# Designing a minibinder against a JAB domain-containing protein

Target, a JAB domain-containing protein from Oscillospiraceae (possibly one domain of it): MRKTPIGTFTAPADFLPELPEAHSGFEMALPKIPMHILMFIINFFQKLSDRFELEALVHILYDTVRRKYAIRVPRQELTHVSVRSVMEEEYPEHMIHVMDIHSHNTMPAKFSPVDDDDEKATRLYAVVGRLDKVFPDITVRASCAGKFICLKPQDVFETSFKAYPYPSIWDEKIDLLSVRACPELPESCTPPERRENRE

Starting binder, a helical minibinder of 85 residues: EEEDYMNNFALQRFERAKKFAKKKGLSKEEFVKLIIDFVKNMQEQFGLDPKELEILLNAFESTIFKTFGGGAVEFFKALFKALEQ

Computed backbone of the complex, before any changes:
């Protein structure tokens, strides 16, 4: 068992006693990355791919003072088939470098042998492929000094589509959702010719 | 807010789907299927639980209704139920 700023790694029996449970080799120590962070990055990658056919690299940091994730685009050289960081970024001590995420344009979201050679730092790594789709494919792994543990996107990213508690008075300001709740839709369910009366 | 975030997310993906559909000349039925394929992709990659899936579907239904009206919403519901597991 190895604790790191991003999480806890559990090694196979080769290097440690028999695992008490073969449940996972990695458990995140930080909050899962909010989906909106991922969406900013995907929008950026899709724009570059759609317009220029360029791959890109982004860093995801965790600010331990503000307790928030941040996105940084390191200085990099981009080509149609590669991305190369010009210089290792030096971040303040309170900013944990949590993940490197890079794109593969319209190719599958698969880590390459070059990625394997490069991804030695202990952190999370993701590759985004099939940027031609409405939502691309994403493959995620953790590296513990170059030893990889495959993860599912849901292990790292918060898919918090949950309804959060809110003041009941807000209900008076919403349009009704029509998925399953409008079998008796009044004729007023056609979209009104409304303008900006929402926040 | 969760609801504002979901509507914004759905709108962004809807607009990308619109650009794709316009470029390819897709019919309304083909477009709705593209949205359903996206929802299935999200479920497969992120393991959405039933409540999360419902929230995402509700956001898309609202956007489909505003764009294409109630007939498109009924088609979306029917197609999703046909694909339910």
């Amino acid at each position: 068992m190895r604790k790191t700023p991003i999480g806890t790694f559990t090694a196979p029996a080769d290097f440690l006693p028999e695992l008490p449970e073969a449940h996972s080799g990695f458990e995140m120590a930080l909050p899962k990355i909010p989906m909106h962070i991922l969406m900013f990055i995907i929008n950026f990658f899709q724009k570059l791919s759609d317009r220029f056919e360029l791959e890109a690299l982004v860093h995801i940091l965790y600010d331990t003072v503000r307790r928030k994730y941040a996105i940084r685009v390191p200085r990099q050289e981009l080509t149609h088939v590669s991305v190369r960081s010009v210089m290792e970024e030096e971040y303040p001590e309170h900013m944990i470098h949590v993940m490197d995420i890079h794109s593969h344009n319209t190719m599958p979201a698969k880590f390459s042998p070059v990625d394997d050679d490069d991804e030695k730092a202990t952190r999370l790594y993701a590759v985004v492929g099939r940027l031609d789709k409405v939502f691309p494919d994403i493959t995620v792994r953790a590296s513990c000094a170059g030893k990889f543990i495959c993860l599912k996107p849901q292990d790292v990213f918060e898919t918090s589509f949950k309804a959060y508690p809110y003041p009941s008075i807000w209900d008076e300001k919403i349009d009704l959702l029509s998925v399953r709740a409008c079998p008796e839709l009044p004729e007023s369910c056609t979209p009104p010719e409304r303008r900006e009366n929402r926040e | 807010e969760e609801e504002d975030y979901m509507n914004n997310f759905a709108l962004q993906r809807f607009e990308r789907a619109k650009k794709f559909a316009k470029k390819k000349g897709l019919s309304k039925e083909e477009f709705v299927k593209l949205i359903i394929d996206f929802v299935k992709n999200m479920q497969e990659q992120f393991g959405l639980d039933p409540k999360e899936l419902e929230i995402l579907l509700n956001a898309f239904e609202s956007t489909i209704f505003k764009t294409f009206g109630g007939g498109a919403v009924e088609f979306f519901k029917a197609l999703f139920k046909a694909l339910e597991q």

The site combined a helical face of the target (M35 to D50), a loop carrying V134 and F135, and another loop around F161. The binder met it mainly with helices 1 and 2, while helix 3 lay along the edge.

All structures and binding outcomes here were computed, and none was measured. Each candidate was built on the best design so far, the incumbent, and compared with it. Changes always refer to binder residues.

## The central contacts and their surroundings

F38I+E61P replaced a helix 2 ring that packed against target V134 and F135, and a helix 3 glutamate with no lasting target contact. The candidate ranked worse and had no reliable pose. Isoleucine may have covered the loop less fully, or proline may have disturbed the helix.

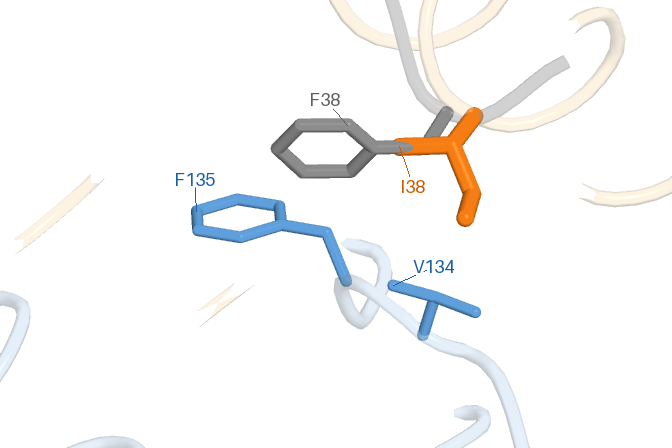
F38I overlaid on the earlier pose near target V134 and F135, with the old side chain gray, the new one orange and target residues blue. Throughout, dashed lines are the polar contacts of just the one model drawn; the description keeps to bonds found in a majority of the models.

In E2W+G47L, binder E2 had rested on target Y164, and the backbone of loop residue G47 had hydrogen-bonded to target Q154. A large predicted loss followed, with the pose left uncertain. Glycine allows turns that leucine disfavors, so the loop may have been strained, though the bulky tryptophan could also have contributed.

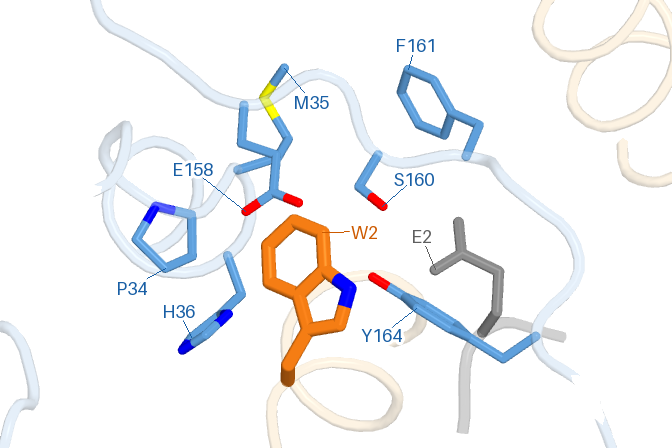
E2W overlaid on the earlier pose, near target M35, H36, F161 and Y164.

Q12H+R13L altered neighbors on helix 1. Q12 had hydrogen-bonded to target N43, while R13 had packed on target M39 and V134 and hydrogen-bonded to N43, Q46 and the V134 backbone. Predicted affinity was far lower. No dependable pose emerged, but leucine's side chain could have made none of arginine's hydrogen bonds.

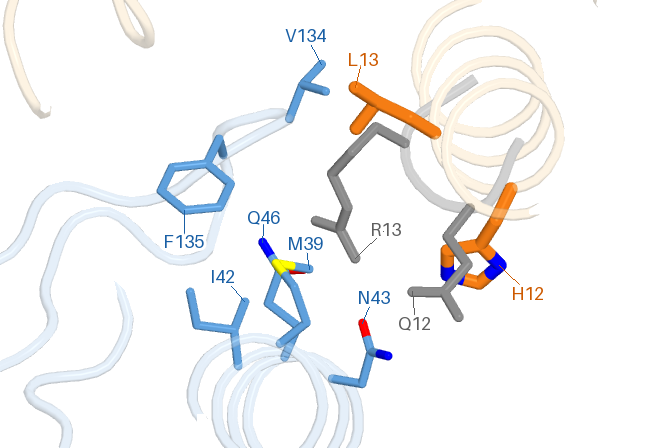
Q12H+R13L overlaid on the earlier pose, near target M39, N43, Q46 and V134.

R13L+N58M paired the same arginine replacement with a change on helix 3, where N58 had no regular target partner. This candidate was expected to be a much weaker binder and could not be placed reliably. The shared change pointed toward R13L without isolating it.

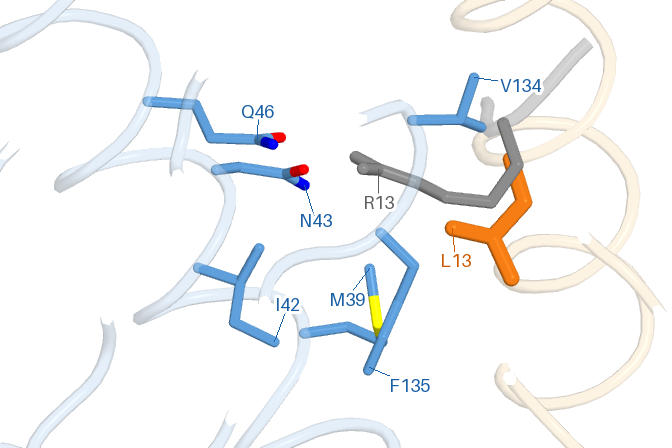
R13L overlaid on the earlier pose, near target N43, Q46, V134 and F135.

R16L+F46Y involved both main helices. R16 had formed a salt bridge with target D50, packed on Q46 and V134, and hydrogen-bonded to Q46 and the backbone of L131 and K133. Binder F46 had sat among target M35, L38, F135, P153 and T159. The pair was predicted to destabilize the complex greatly, and the pose was unresolved. Losing arginine's polar network or pushing a hydroxyl into a largely nonpolar pocket could each explain this.

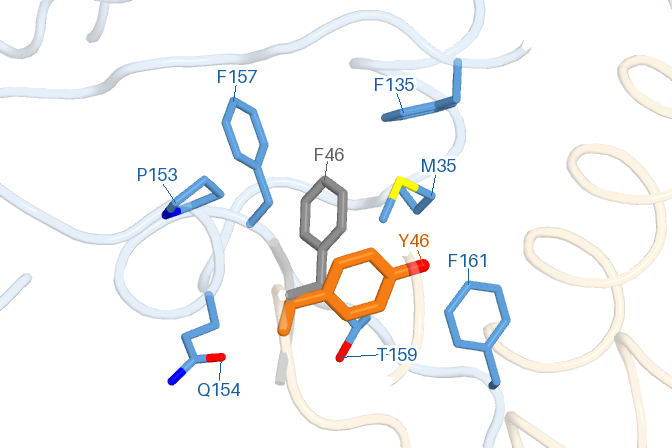
F46Y overlaid on the earlier pose, among target M35, F135, P153 and T159.

E2A+R13Y shortened the residue lying on target Y164 and put a ring in place of the arginine that reached target N43, Q46 and V134. It ranked far worse, without a trustworthy pose. Tyrosine can donate a hydrogen bond, but probably could not match arginine's flexible reach to several acceptors.

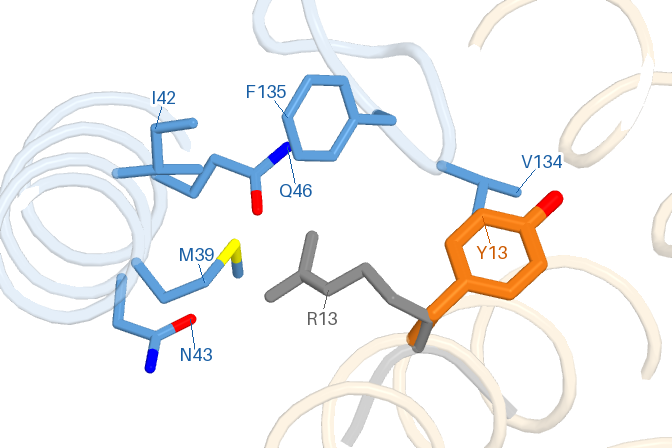
R13Y overlaid on the earlier pose, near target M39, N43, Q46 and V134.

E1I+F46W changed the binder's first residue, which had no stable target contact, and enlarged the ring in the pocket by target M35 and P153. Predicted affinity fell steeply, and the placement was doubtful. The larger indole may have overfilled the pocket.

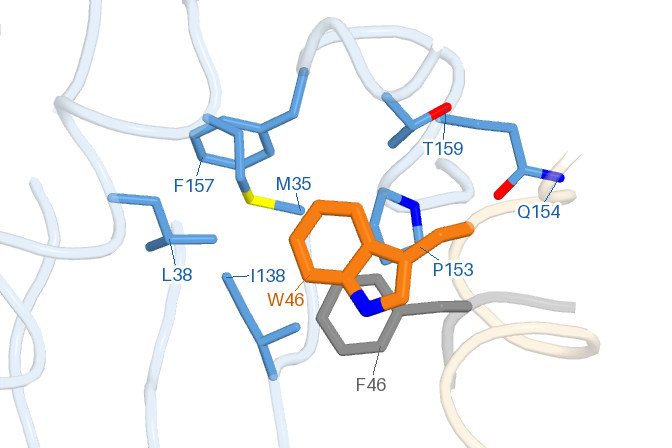
F46W among target M35, L38, P153, F157 and T159.

With N41M+I55Y, the old helix 2 asparagine had only grazed target K133, F135, P136 and D137, and the helix 3 isoleucine had packed on target K162 and A163. The result was a large predicted loss with no credible pose. The modest original contacts did not explain its size.

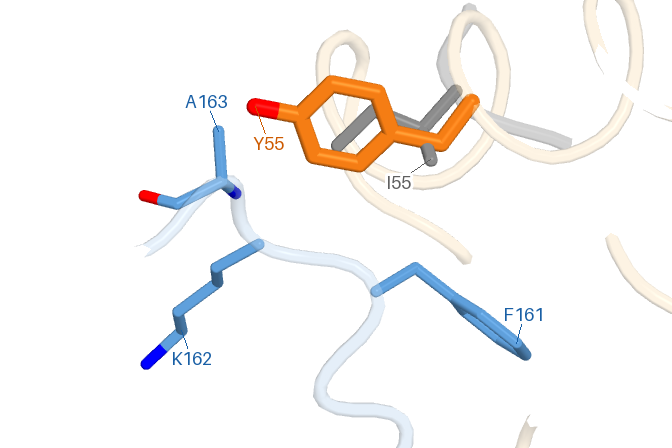
I55Y overlaid on the earlier pose, beside target F161, K162 and A163.

Y5N+R16H removed a helix 1 ring from target M35 and H36, along with the arginine paired with target D50. The candidate was expected to be a weaker binder, and its pose was uncertain. Asparagine offers little packing surface, and histidine is short and mostly uncharged, so either could have been responsible.

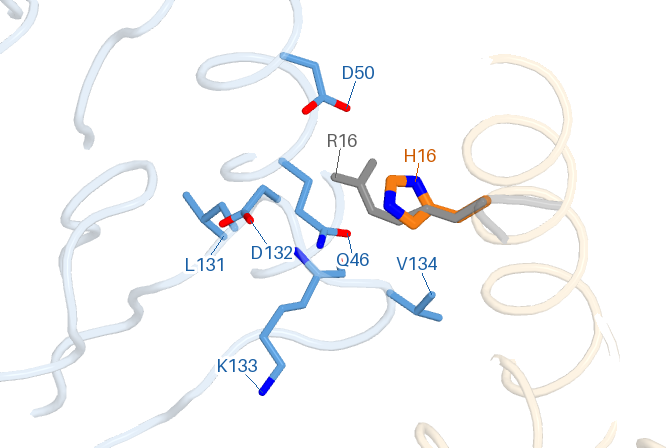
R16H overlaid on the earlier pose, near target Q46, D50, L131 and K133.

Q45K+N58M combined the change at noncontacting N58 with one on helix 2, where Q45 had hydrogen-bonded to the target backbone at P136 and I138. It ranked far worse and gave no convincing pose. An amide both donates and accepts hydrogen bonds, whereas lysine only donates, which may have mattered. However, N58M was never tried alone and remained a suspect.

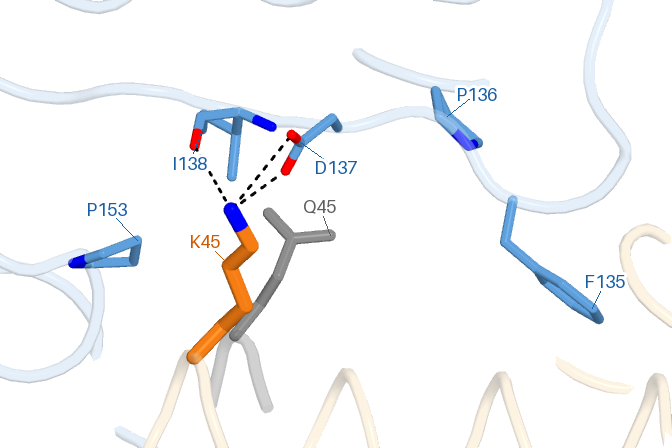
Q45K beside target F135, P136, D137 and I138.

## The tip of helix 1 and the hydrophobic patch

E2A, now alone, trimmed the glutamate that rested on target Y164. Predicted affinity was essentially unchanged, and the starting design remained the incumbent. Alanine just brushed target K162. The glutamate thus appeared dispensable, implicating R13Y in the earlier loss with E2A+R13Y.

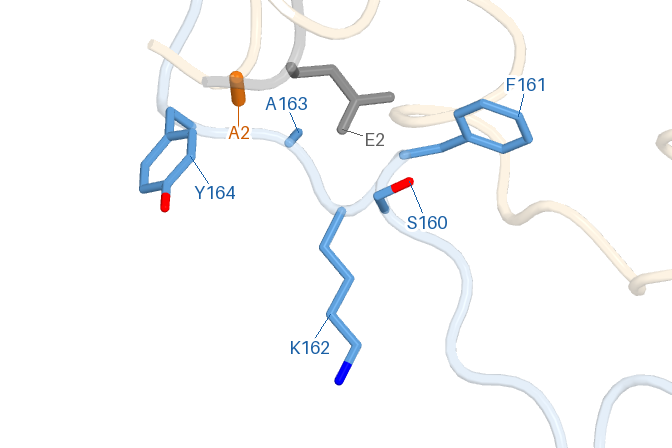
E2A near target F161, K162 and Y164.

E2K reversed the charge of that same residue by target Y164. It ranked about level with the incumbent and was not kept. In a shifted pose, lysine formed a salt bridge with target E158 and packed on S160, while binder E52 lost its hydrogen bond to target T159. The new contacts may simply have offset the lost ones.

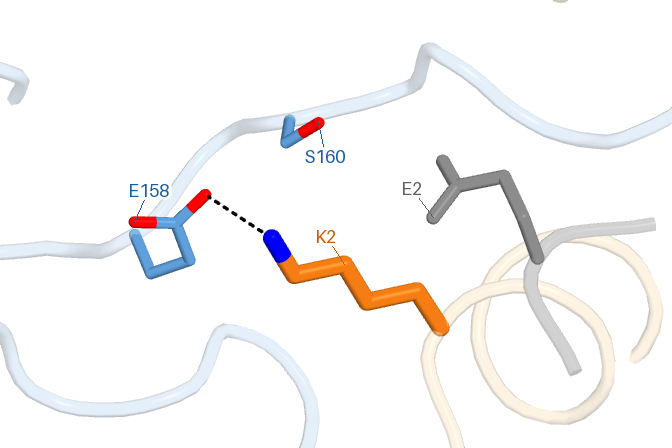
E2K near target E158 and S160, with the old binder overlaid on the new pose.

F46W+I55M changed the ring in the target's M35 and P153 pocket and the isoleucine against target K162 and A163. The pair was predicted to destabilize the complex severely, leaving no reliable pose. Every candidate enlarging F46 had now fared badly, consistent with a tight pocket, though each carried another change.

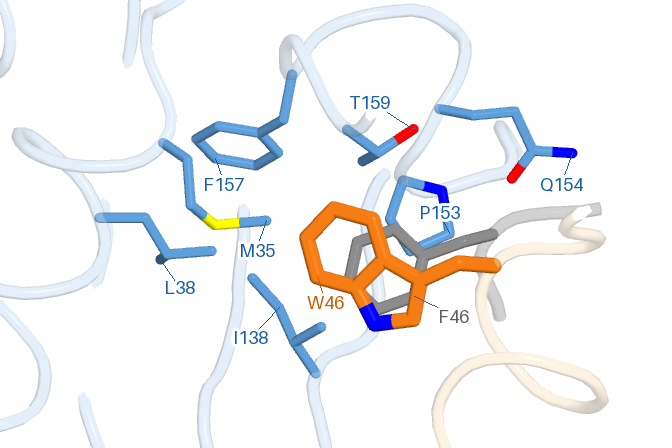
F46W surrounded by target M35, L38, I138, P153 and F157.

Y5F removed only the hydroxyl from the ring lying on target M35 and H36. This brought a predicted gain, and the candidate became the incumbent. Phenylalanine kept those contacts and added target M39, suggesting that a nonpolar ring settled better against the methionines. The pose also shifted: binder E3 replaced E2 against target Y164, and R16 lost its hydrogen bond to target Q46.

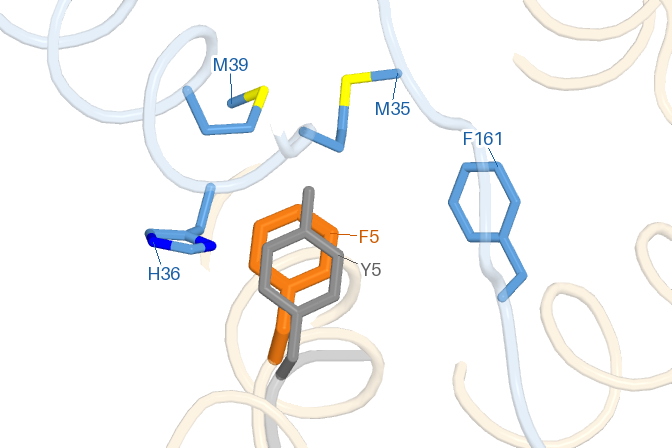
Y5F near target M35, H36, M39 and F161, with the old binder overlaid on the new pose.

## The rim of the site and helices 3 and 4

F20I+E61V was built on the Y5F design. F20, on helix 1, had only skimmed target D132, and E61 had no lasting contact. Predicted affinity was much higher, and both changes were carried forward. As the pose shifted, I20 packed on target K133 and V134, and binder K19 gained a salt bridge with target D50. V61 stayed clear of the target. A compact branched side chain plausibly fitted the loop better than a ring, although an indirect effect of E61V could not be excluded.

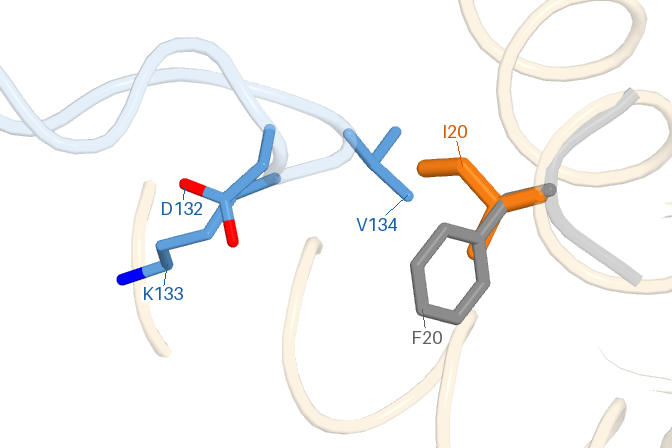
F20I near target D132, K133 and V134, with the old binder overlaid on the new pose.

I55W+S62Q altered helix 3, where I55 now packed on target F161 and K162 and S62 had no regular partner. The candidate was expected to bind about as well as the incumbent, which stayed. The pose moved, with W55 packing on target F161 and hydrogen-bonding to the Y164 backbone. Q62 lightly touched target Y166 and W170, and binder E52 met target S160. This edge evidently had room for a large ring, so bulk alone was a poor explanation for the loss with N41M+I55Y.

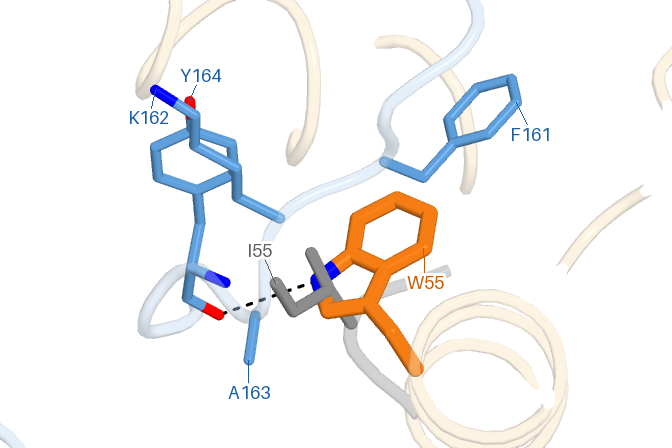
I55W beside target F161, K162, A163 and Y164.

L57E+F75E replaced hydrophobic residues on helices 3 and 4, neither in sustained contact with the target. The candidate ranked better and became the incumbent. The glutamates made no steady target contact either, but the pose shifted. Binder E2 and F5 gained packing on target F161, and F5 also reached Y166. Meanwhile F5 and R13 left target M39, and Q12 lost its hydrogen bond to target N43. The effect was presumably indirect, and the contacts did not reveal its cause.

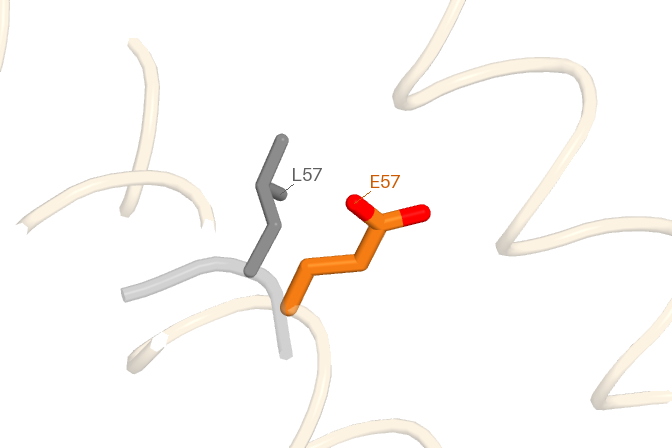
L57E, with the old binder overlaid on the new pose and no target residue close enough to draw.

## What this target wants from a binder

The best design carried Y5F+F20I+L57E+E61V+F75E. It ranked far better than the start, and its interface was predicted with confidence.

Final sequence: EEEDFMNNFALQRFERAKKIAKKKGLSKEEFVKLIIDFVKNMQEQFGLDPKELEILENAFVSTIFKTFGGGAVEEFKALFKALEQ

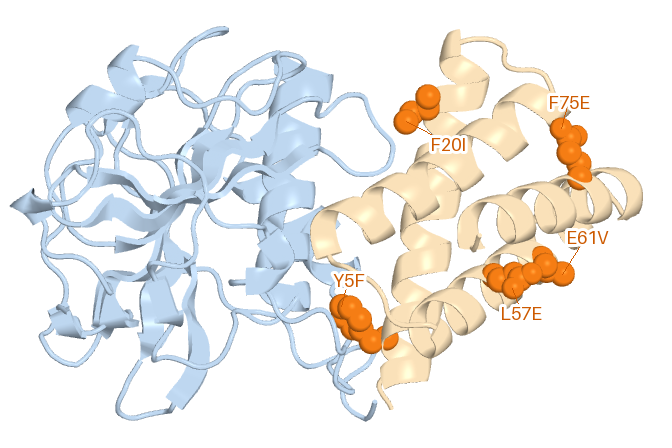
The final complex, with the target pale blue, the binder pale orange and side chains that differ from the start as orange spheres.

The predictions favored nonpolar cover for target V134 and F135, supplied by binder F9, L34, F38 and M42, with a compact isoleucine at position 20. They favored phenylalanine at position 5, finally against target H36, F161, Y164 and Y166, and at position 46, in the pocket by target M35, L38 and P153.

Around this packing, they favored long polar side chains: binder R13 reaching target N43 and Q46, R16 pairing with target D50 and the loop backbone, and Q45 bonding to the backbone of target P136 and I138. Position 2 tolerated alanine or lysine, and position 55 could accommodate tryptophan, without predicted benefit. Glutamates at 57 and 75, away from the target, were favored as a pair.

The predictions argued against replacing either arginine or enlarging F46, and more tentatively against altering F38, Q45 or G47 or placing proline in helix 3. These warnings came from paired changes, so they were less certain than the isolated preference for phenylalanine at position 5.